Design review of a nanobody against a Chlorobium TusA family sulfurtransferase

Target, a sulfurtransferase TusA family protein from Chlorobium: MKTLRRLFLANHDIAYTLDVQGISCPANAVRVKAAVGELKDGELLEVLVDEGEAVLRVARTLKDSGYRIVKVEPREQGLSVIVSKK

Starting nanobody (VHH), 123 residues: QVQLQESGGGLVQAGGSLRLSCAASERTLSYYNMGWFRQAPGREREFLAQITRSGSSAYYAESVKDRTTISRDNAKNTVYLEMNNLNADDTGIYFCAAGDYIRRGKADSFKYWGQGTQVTVSS

Folding the sequences together gives this model.
Amino acid sequence: MKTLRRLFLANHDIAYTLDVQGISCPANAVRVKAAVGELKDGELLEVLVDEGEAVLRVARTLKDSGYRIVKVEPREQGLSVIVSKK
Amino acid sequence: QVQLQESGGGLVQAGGSLRLSCAASERTLSYYNMGWFRQAPGREREFLAQITRSGSSAYYAESVKDRTTISRDNAKNTVYLEMNNLNADDTGIYFCAAGDYIRRGKADSFKYWGQGTQVTVSS
Repeated sequence: MKTLRRLFLANHDIAYTLDVQGISCPANAVRVKAAVGELKDGELLEVLVDEGEAVLRVARTLKDSGYRIVKVEPREQGLSVIVSKK
Repeated sequence: QVQLQESGGGLVQAGGSLRLSCAASERTLSYYNMGWFRQAPGREREFLAQITRSGSSAYYAESVKDRTTISRDNAKNTVYLEMNNLNADDTGIYFCAAGDYIRRGKADSFKYWGQGTQVTVSS
């Protein structure tokens, strides 16, 4: 049985939204790393981040820390990166 | 420390609209996620809406999302709540709140609170 399937069905599964738009590297990645450290099993974090260097740094930080990027969506400005624990 | 001040409350006819403002004069709000809650006498505070620090994302309580808009103008250091089609159940004290790092819809994750502004909906 895939417990994660039940958790990914709607936006209301997002426990937090962390907005790092307009925050330069590396401070944006530091904030993201702190936020994912608070994440519990079954929770999703939404990270709002600028395109370009910022999202690449954030994505690398998440992968190096062992967190899973579930989804990346464009927004009016920047990107929404949805993150879970492994 | 953040001191928040709500304004725009008062008496409104049923079917009308409210427009509330929340400002801080001593500290920029652009660092904070902002939310609006309300409380009727004898009831717990009810989440209405929240908006991210940049203003790019908002989240609403299901019961009011059809008729409610949260917005912010960081240049004016102000957060707004608009709610349409009011009824008697909307009577209560409306609070704005600020937090660095908040769980969606959870009052205890908001660190700073305004004094509240009374909204009374007449039938």

In the starting model, the binder's CDR2 sat over the target's strand residues T17 and D19 and loop residues Q21, I23 and R75. CDR3 lay along target I14 to T17, reaching helix residues N11, A35 and E38 as well as E43 and E46. Numbering runs sequentially along each chain, not by an antibody scheme. All structures and outcomes here were computed, and none was measured. Each round mutated one binder residue in the incumbent, the best design up to then.

Round 1 tried Y101L in CDR3, where the tyrosine had packed against target Y16, A35 and E38. Predicted binding was better than that of the starting design, and L101 was carried forward. Leucine kept the same partners, which suggests that a compact aliphatic group suited this patch between strand and helix better than a phenol ring.

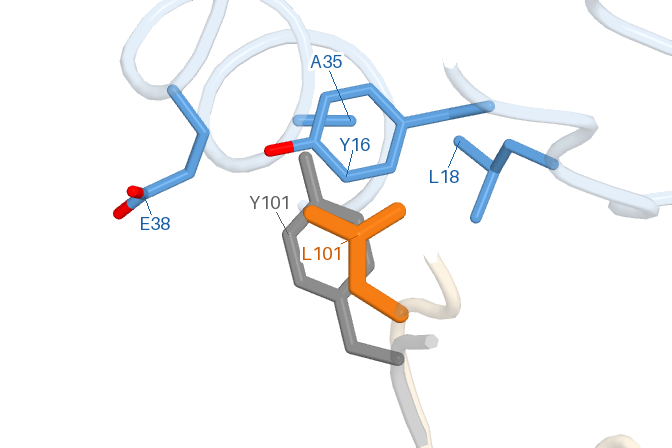
Y101L, with the old side chain in gray, the new one in orange and target Y16, L18, A35 and E38 in blue. The close-ups each come from a single predicted structure, whose polar contacts are dashed; a bond that most other predictions lack is treated as absent in the text.

Round 2 tried S56A in CDR2. The serine had hydrogen bonded to target D19 and Q21 and, through its backbone, to R75. Predicted affinity stayed about level, and the incumbent stood. Alanine kept only the backbone bond, and binder R103 lost its hydrogen bond to target Y16. The serine hydroxyl apparently added little overall.

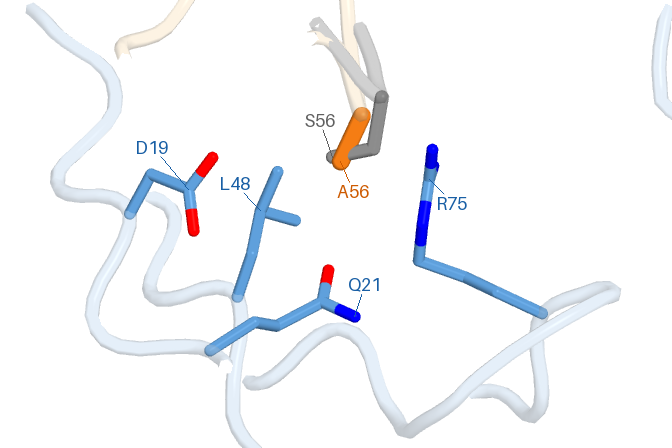
S56A beside target D19, Q21, L48 and R75.

Round 3 tried R103W in CDR3. The arginine had packed on and hydrogen bonded to target Y16, and formed a salt bridge with E43 despite the nearby positive charge of K40. According to the prediction, the mutation made the binder worse at holding the target, and it was dropped. The model could not place the variant reliably. Tryptophan cannot form a salt bridge, which may explain the loss.

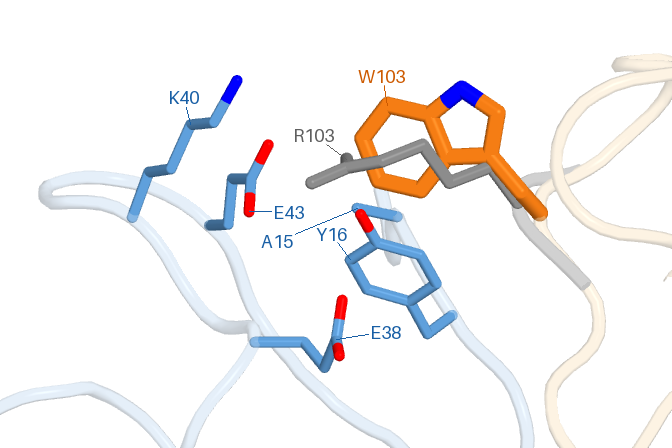
R103W with target A15, Y16, E38, K40 and E43.

Round 4 tried Y59R, at a CDR2 position with no consistent target contact. The variant was predicted to bind worse and was set aside. It yielded no dependable pose, and the contacts offered no explanation.

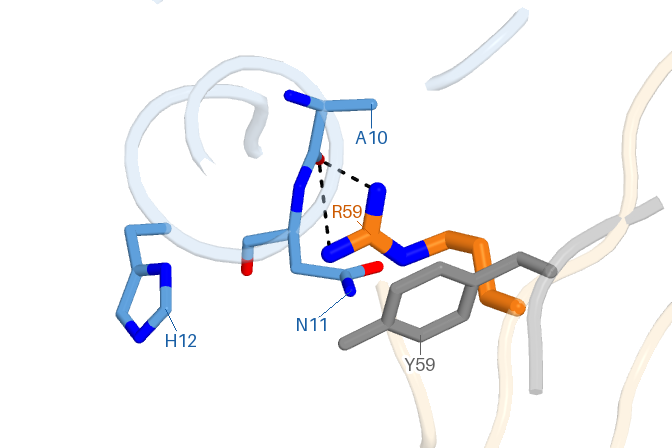
Y59R near target A10, N11 and H12.

Round 5 tried Y59L at the same loosely engaged tyrosine. The binder was expected to bind about as tightly, so Y59 stayed. Leucine also found no lasting partner, but the pose moved. Binder R104 gained contacts with target I14 and A15 while losing its bonds to T17 and E46, and binder T52 stopped packing on T17. These changes may have roughly cancelled.

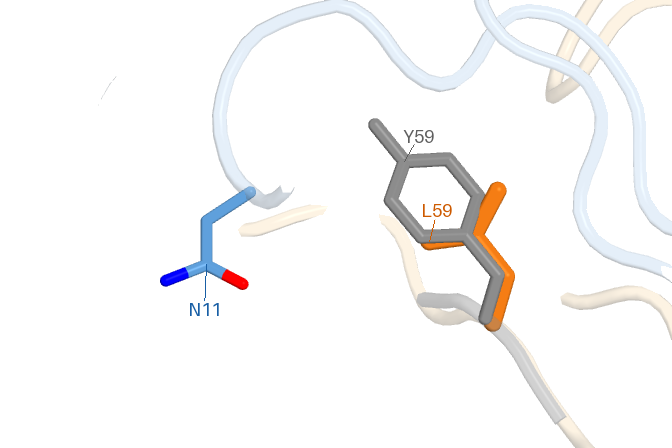
Y59L near target N11.

Round 6 tried R103I, replacing the arginine that engaged target Y16 and E43. For modelled binding it was strongly detrimental, and it was rejected. No trustworthy pose emerged. A short, branched hydrocarbon presumably could replace neither the arginine's reach nor its polar bonds.

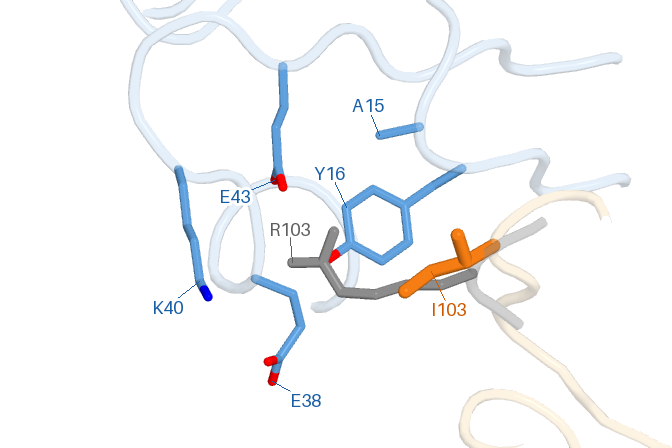
R103I with target A15, Y16, E38, K40 and E43.

Round 7 tried N33R in CDR1, where the asparagine had only grazed target T17. Predicted binding was far worse than the incumbent's, and N33 stayed. The variant's placement was uncertain, so the cause is a guess: a long, charged side chain may not fit so close to the target strand.

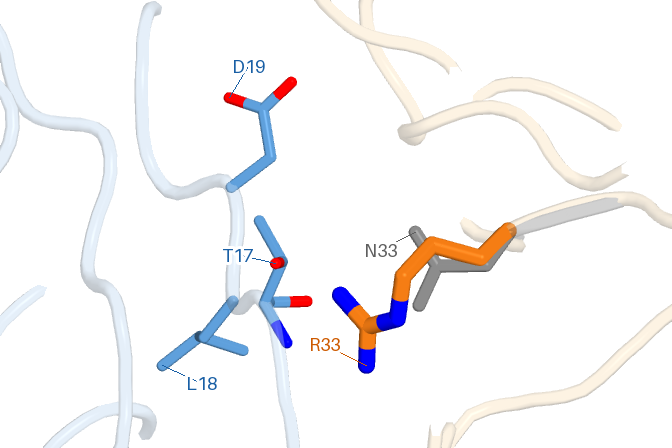
N33R laid onto the earlier design's pose, with target T17, L18 and D19.

Round 8 tried L101M, where leucine had packed against target Y16, A35 and E38. Computed affinity hardly moved, and leucine was retained. Methionine packed only on A35, so a nonaromatic hydrophobic group seemed to matter more here than the exact set of partners.

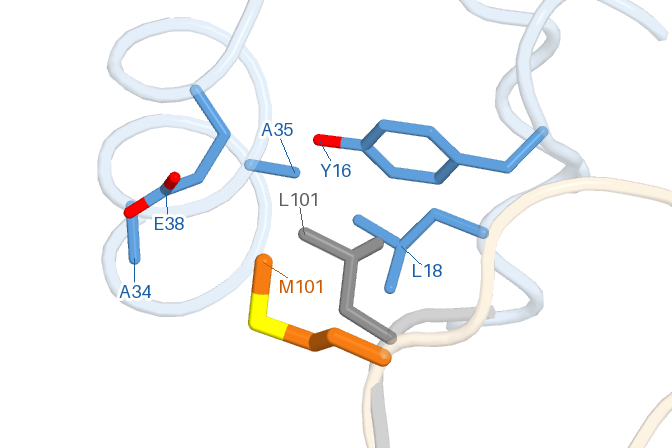
L101M with target Y16, L18, A34, A35 and E38.

Round 9 tried I102V in CDR3, where isoleucine had only brushed target A15 and Y16. The prediction made this binder better at holding the target, and it became the incumbent. Valine brushed the same residues just as lightly, leaving the gain unexplained by contacts.

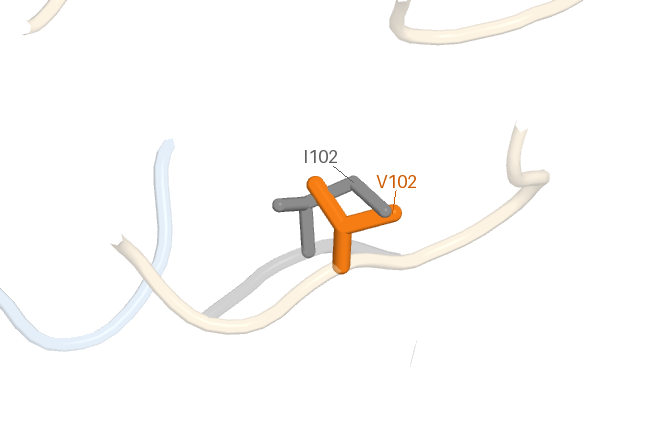
I102V, with no target residue close enough to be drawn.

Round 10 tried Y31L in CDR1, where the tyrosine had no regular partner on the target. The variant probably bound about equally and was not adopted. Leucine made only glancing contact with target R31, consistent with a peripheral position.

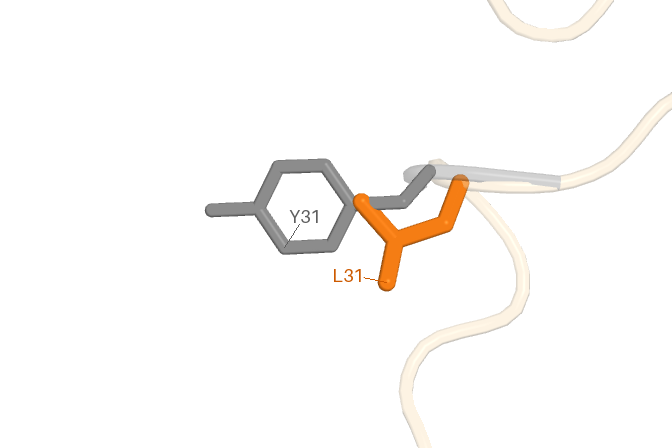
Y31L, with no target residue near enough to be shown.

Round 11 tried S56E, replacing the serine bonded to target D19, Q21 and R75. The binder was expected to bind less tightly, and the incumbent stood. Glutamate packed on Q21 and kept the backbone bond to R75, but the side-chain hydrogen bonds were gone. Since alanine had lost those without penalty, the likelier cause was added bulk or a negative charge near D19.

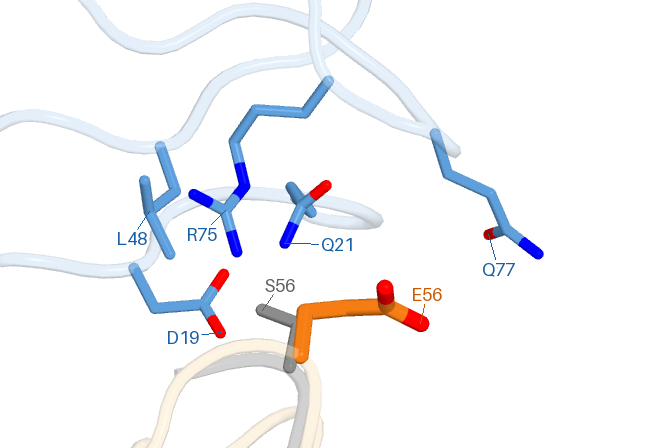
S56E beside target D19, Q21, L48, R75 and Q77.

Round 12 tried T52Y in CDR2. The threonine had packed on target T17 and D19 and hydrogen bonded to D19. The mutation was detrimental to predicted binding and was discarded. Tyrosine kept the packing, reached L48 and bonded to T17 instead of D19. Binder S57 gained a bond to target R75 and R103 packed on A15, but binder S56 lost its bonds to D19 and R75, and R104 left I14. The ring's new contacts apparently did not repay the disruption around D19.

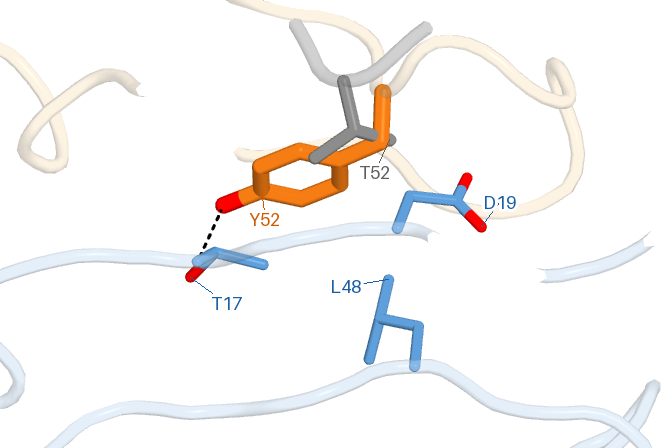
T52Y with target T17, D19 and L48.

Round 13 tried S54T in CDR2. The serine had bonded to target D19 through both backbone and side chain, and also to Q21. Modelled binding was better than the incumbent's, and T54 was carried forward. Threonine kept the D19 bonds and added packing against that residue, though the Q21 bond was absent from this model. Its extra methyl group probably improved the fit while leaving the hydroxyl in place.

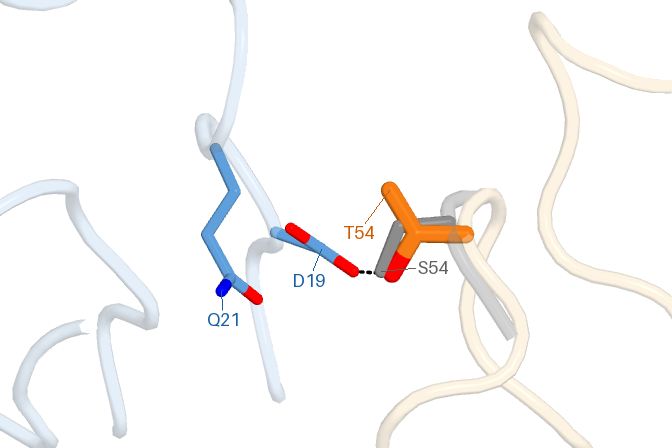
S54T with target D19 and Q21.

Round 14 tried R103F, again at the arginine contacting target Y16 and E43. Predicted affinity fell sharply, and the arginine stayed. The model could not settle on a pose. As with tryptophan and isoleucine, hydrophobic bulk seemed a poor substitute for a charged hydrogen-bond donor.

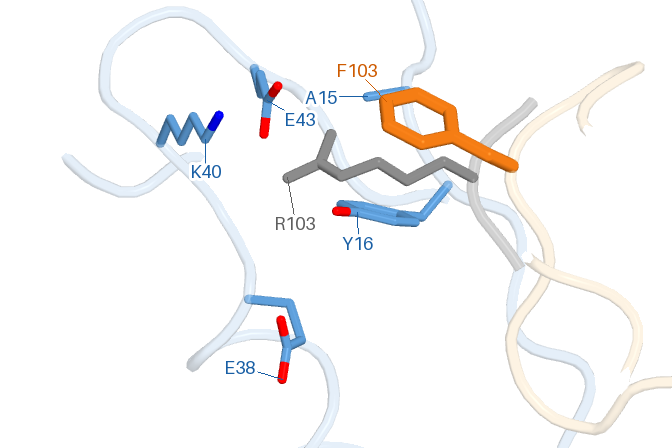
R103F with target A15, Y16, E38, K40 and E43.

Round 15 tried R104L in CDR3. The arginine had hydrogen bonded to target T17 and the N11 backbone, packed on I14, formed a salt bridge with E46 and paired backbone to backbone with A15. According to the prediction, the binder became far worse at holding the target, and the mutation was dropped. Leucine kept only the A15 pairing. The pose shifted and binder Y59 picked up T17 and E46, but this apparently could not replace the arginine's network.

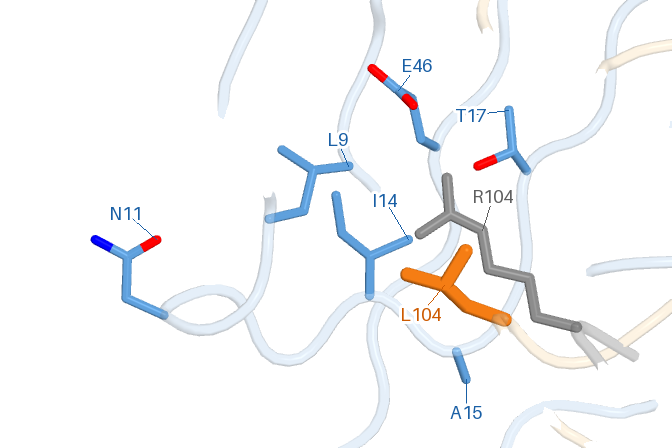
R104L with target L9, N11, I14, A15, T17 and E46.

Round 16 tried T54Q, where threonine had packed on and hydrogen bonded to target D19. The variant was predicted to bind far worse and was rejected. Glutamine kept the packing and backbone bond, but its side chain bonded to the Q21 backbone instead of D19. Binder T52 also lost its D19 bond. The longer side chain probably undid the arrangement of hydroxyls around that aspartate.

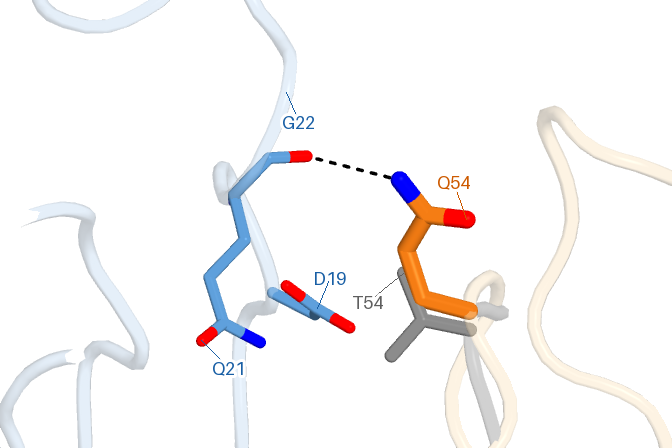
T54Q with target D19, Q21 and G22.

Round 17 tried S56A on the incumbent now carrying V102 and T54, with the serine still bonded to target D19, Q21 and R75. The binder was expected to bind more tightly, and A56 was kept. As in round 2, only the backbone bond to R75 remained, but this time binder R103 did not lose its bond to target Y16. The neighboring T54 may have made another hydroxyl near D19 unnecessary, although V102 also differed between the two tests.

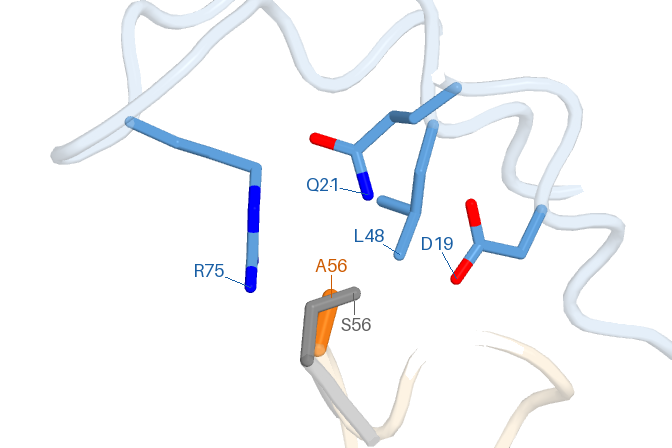
S56A with target D19, Q21, L48 and R75.

The best design overall was S54T+S56A+Y101L+I102V: QVQLQESGGGLVQAGGSLRLSCAASERTLSYYNMGWFRQAPGREREFLAQITRTGASAYYAESVKDRTTISRDNAKNTVYLEMNNLNADDTGIYFCAAGDLVRRGKADSFKYWGQGTQVTVSS

Its predicted binding was far better than the start's, with moderate confidence in the modelled interface. In that model, binder T54 bonded to both target D19 and Q21, Y59 packed on N11, and D100 formed a salt bridge with R31. Binder R103 also bonded to the target's E38 backbone, while R104 no longer showed its salt bridge to E46.

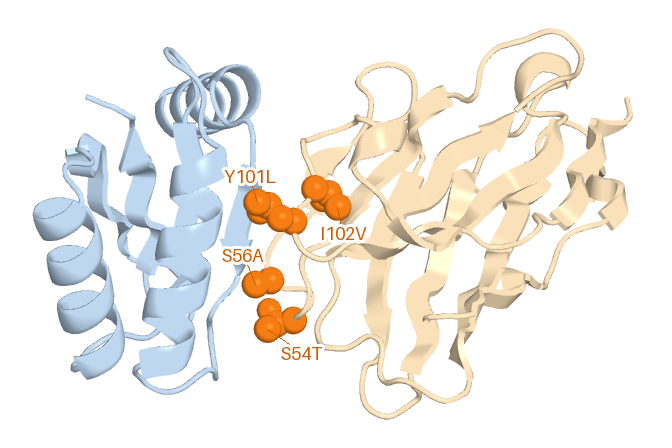
The final complex, with the target in pale blue, the binder in pale orange and the side chains that differ from the start as orange spheres.

For this target, the predictions favor short hydroxyl side chains around its D19, with threonine at binder positions 52 and 54. Binder R53, never varied, also held the target's D19 to I23 stretch. Position 56 is best kept small and uncharged, with its backbone available to target R75. In CDR3, the predictions favor leucine or methionine at 101 against the target's A35 patch, valine at 102, and arginine at both 103 and 104, the first facing target Y16 and E43 and the second N11 to T17. They argue against hydrophobic replacements for either arginine, tyrosine at 52, glutamine at 54, glutamate at 56, and arginine at 33 or 59.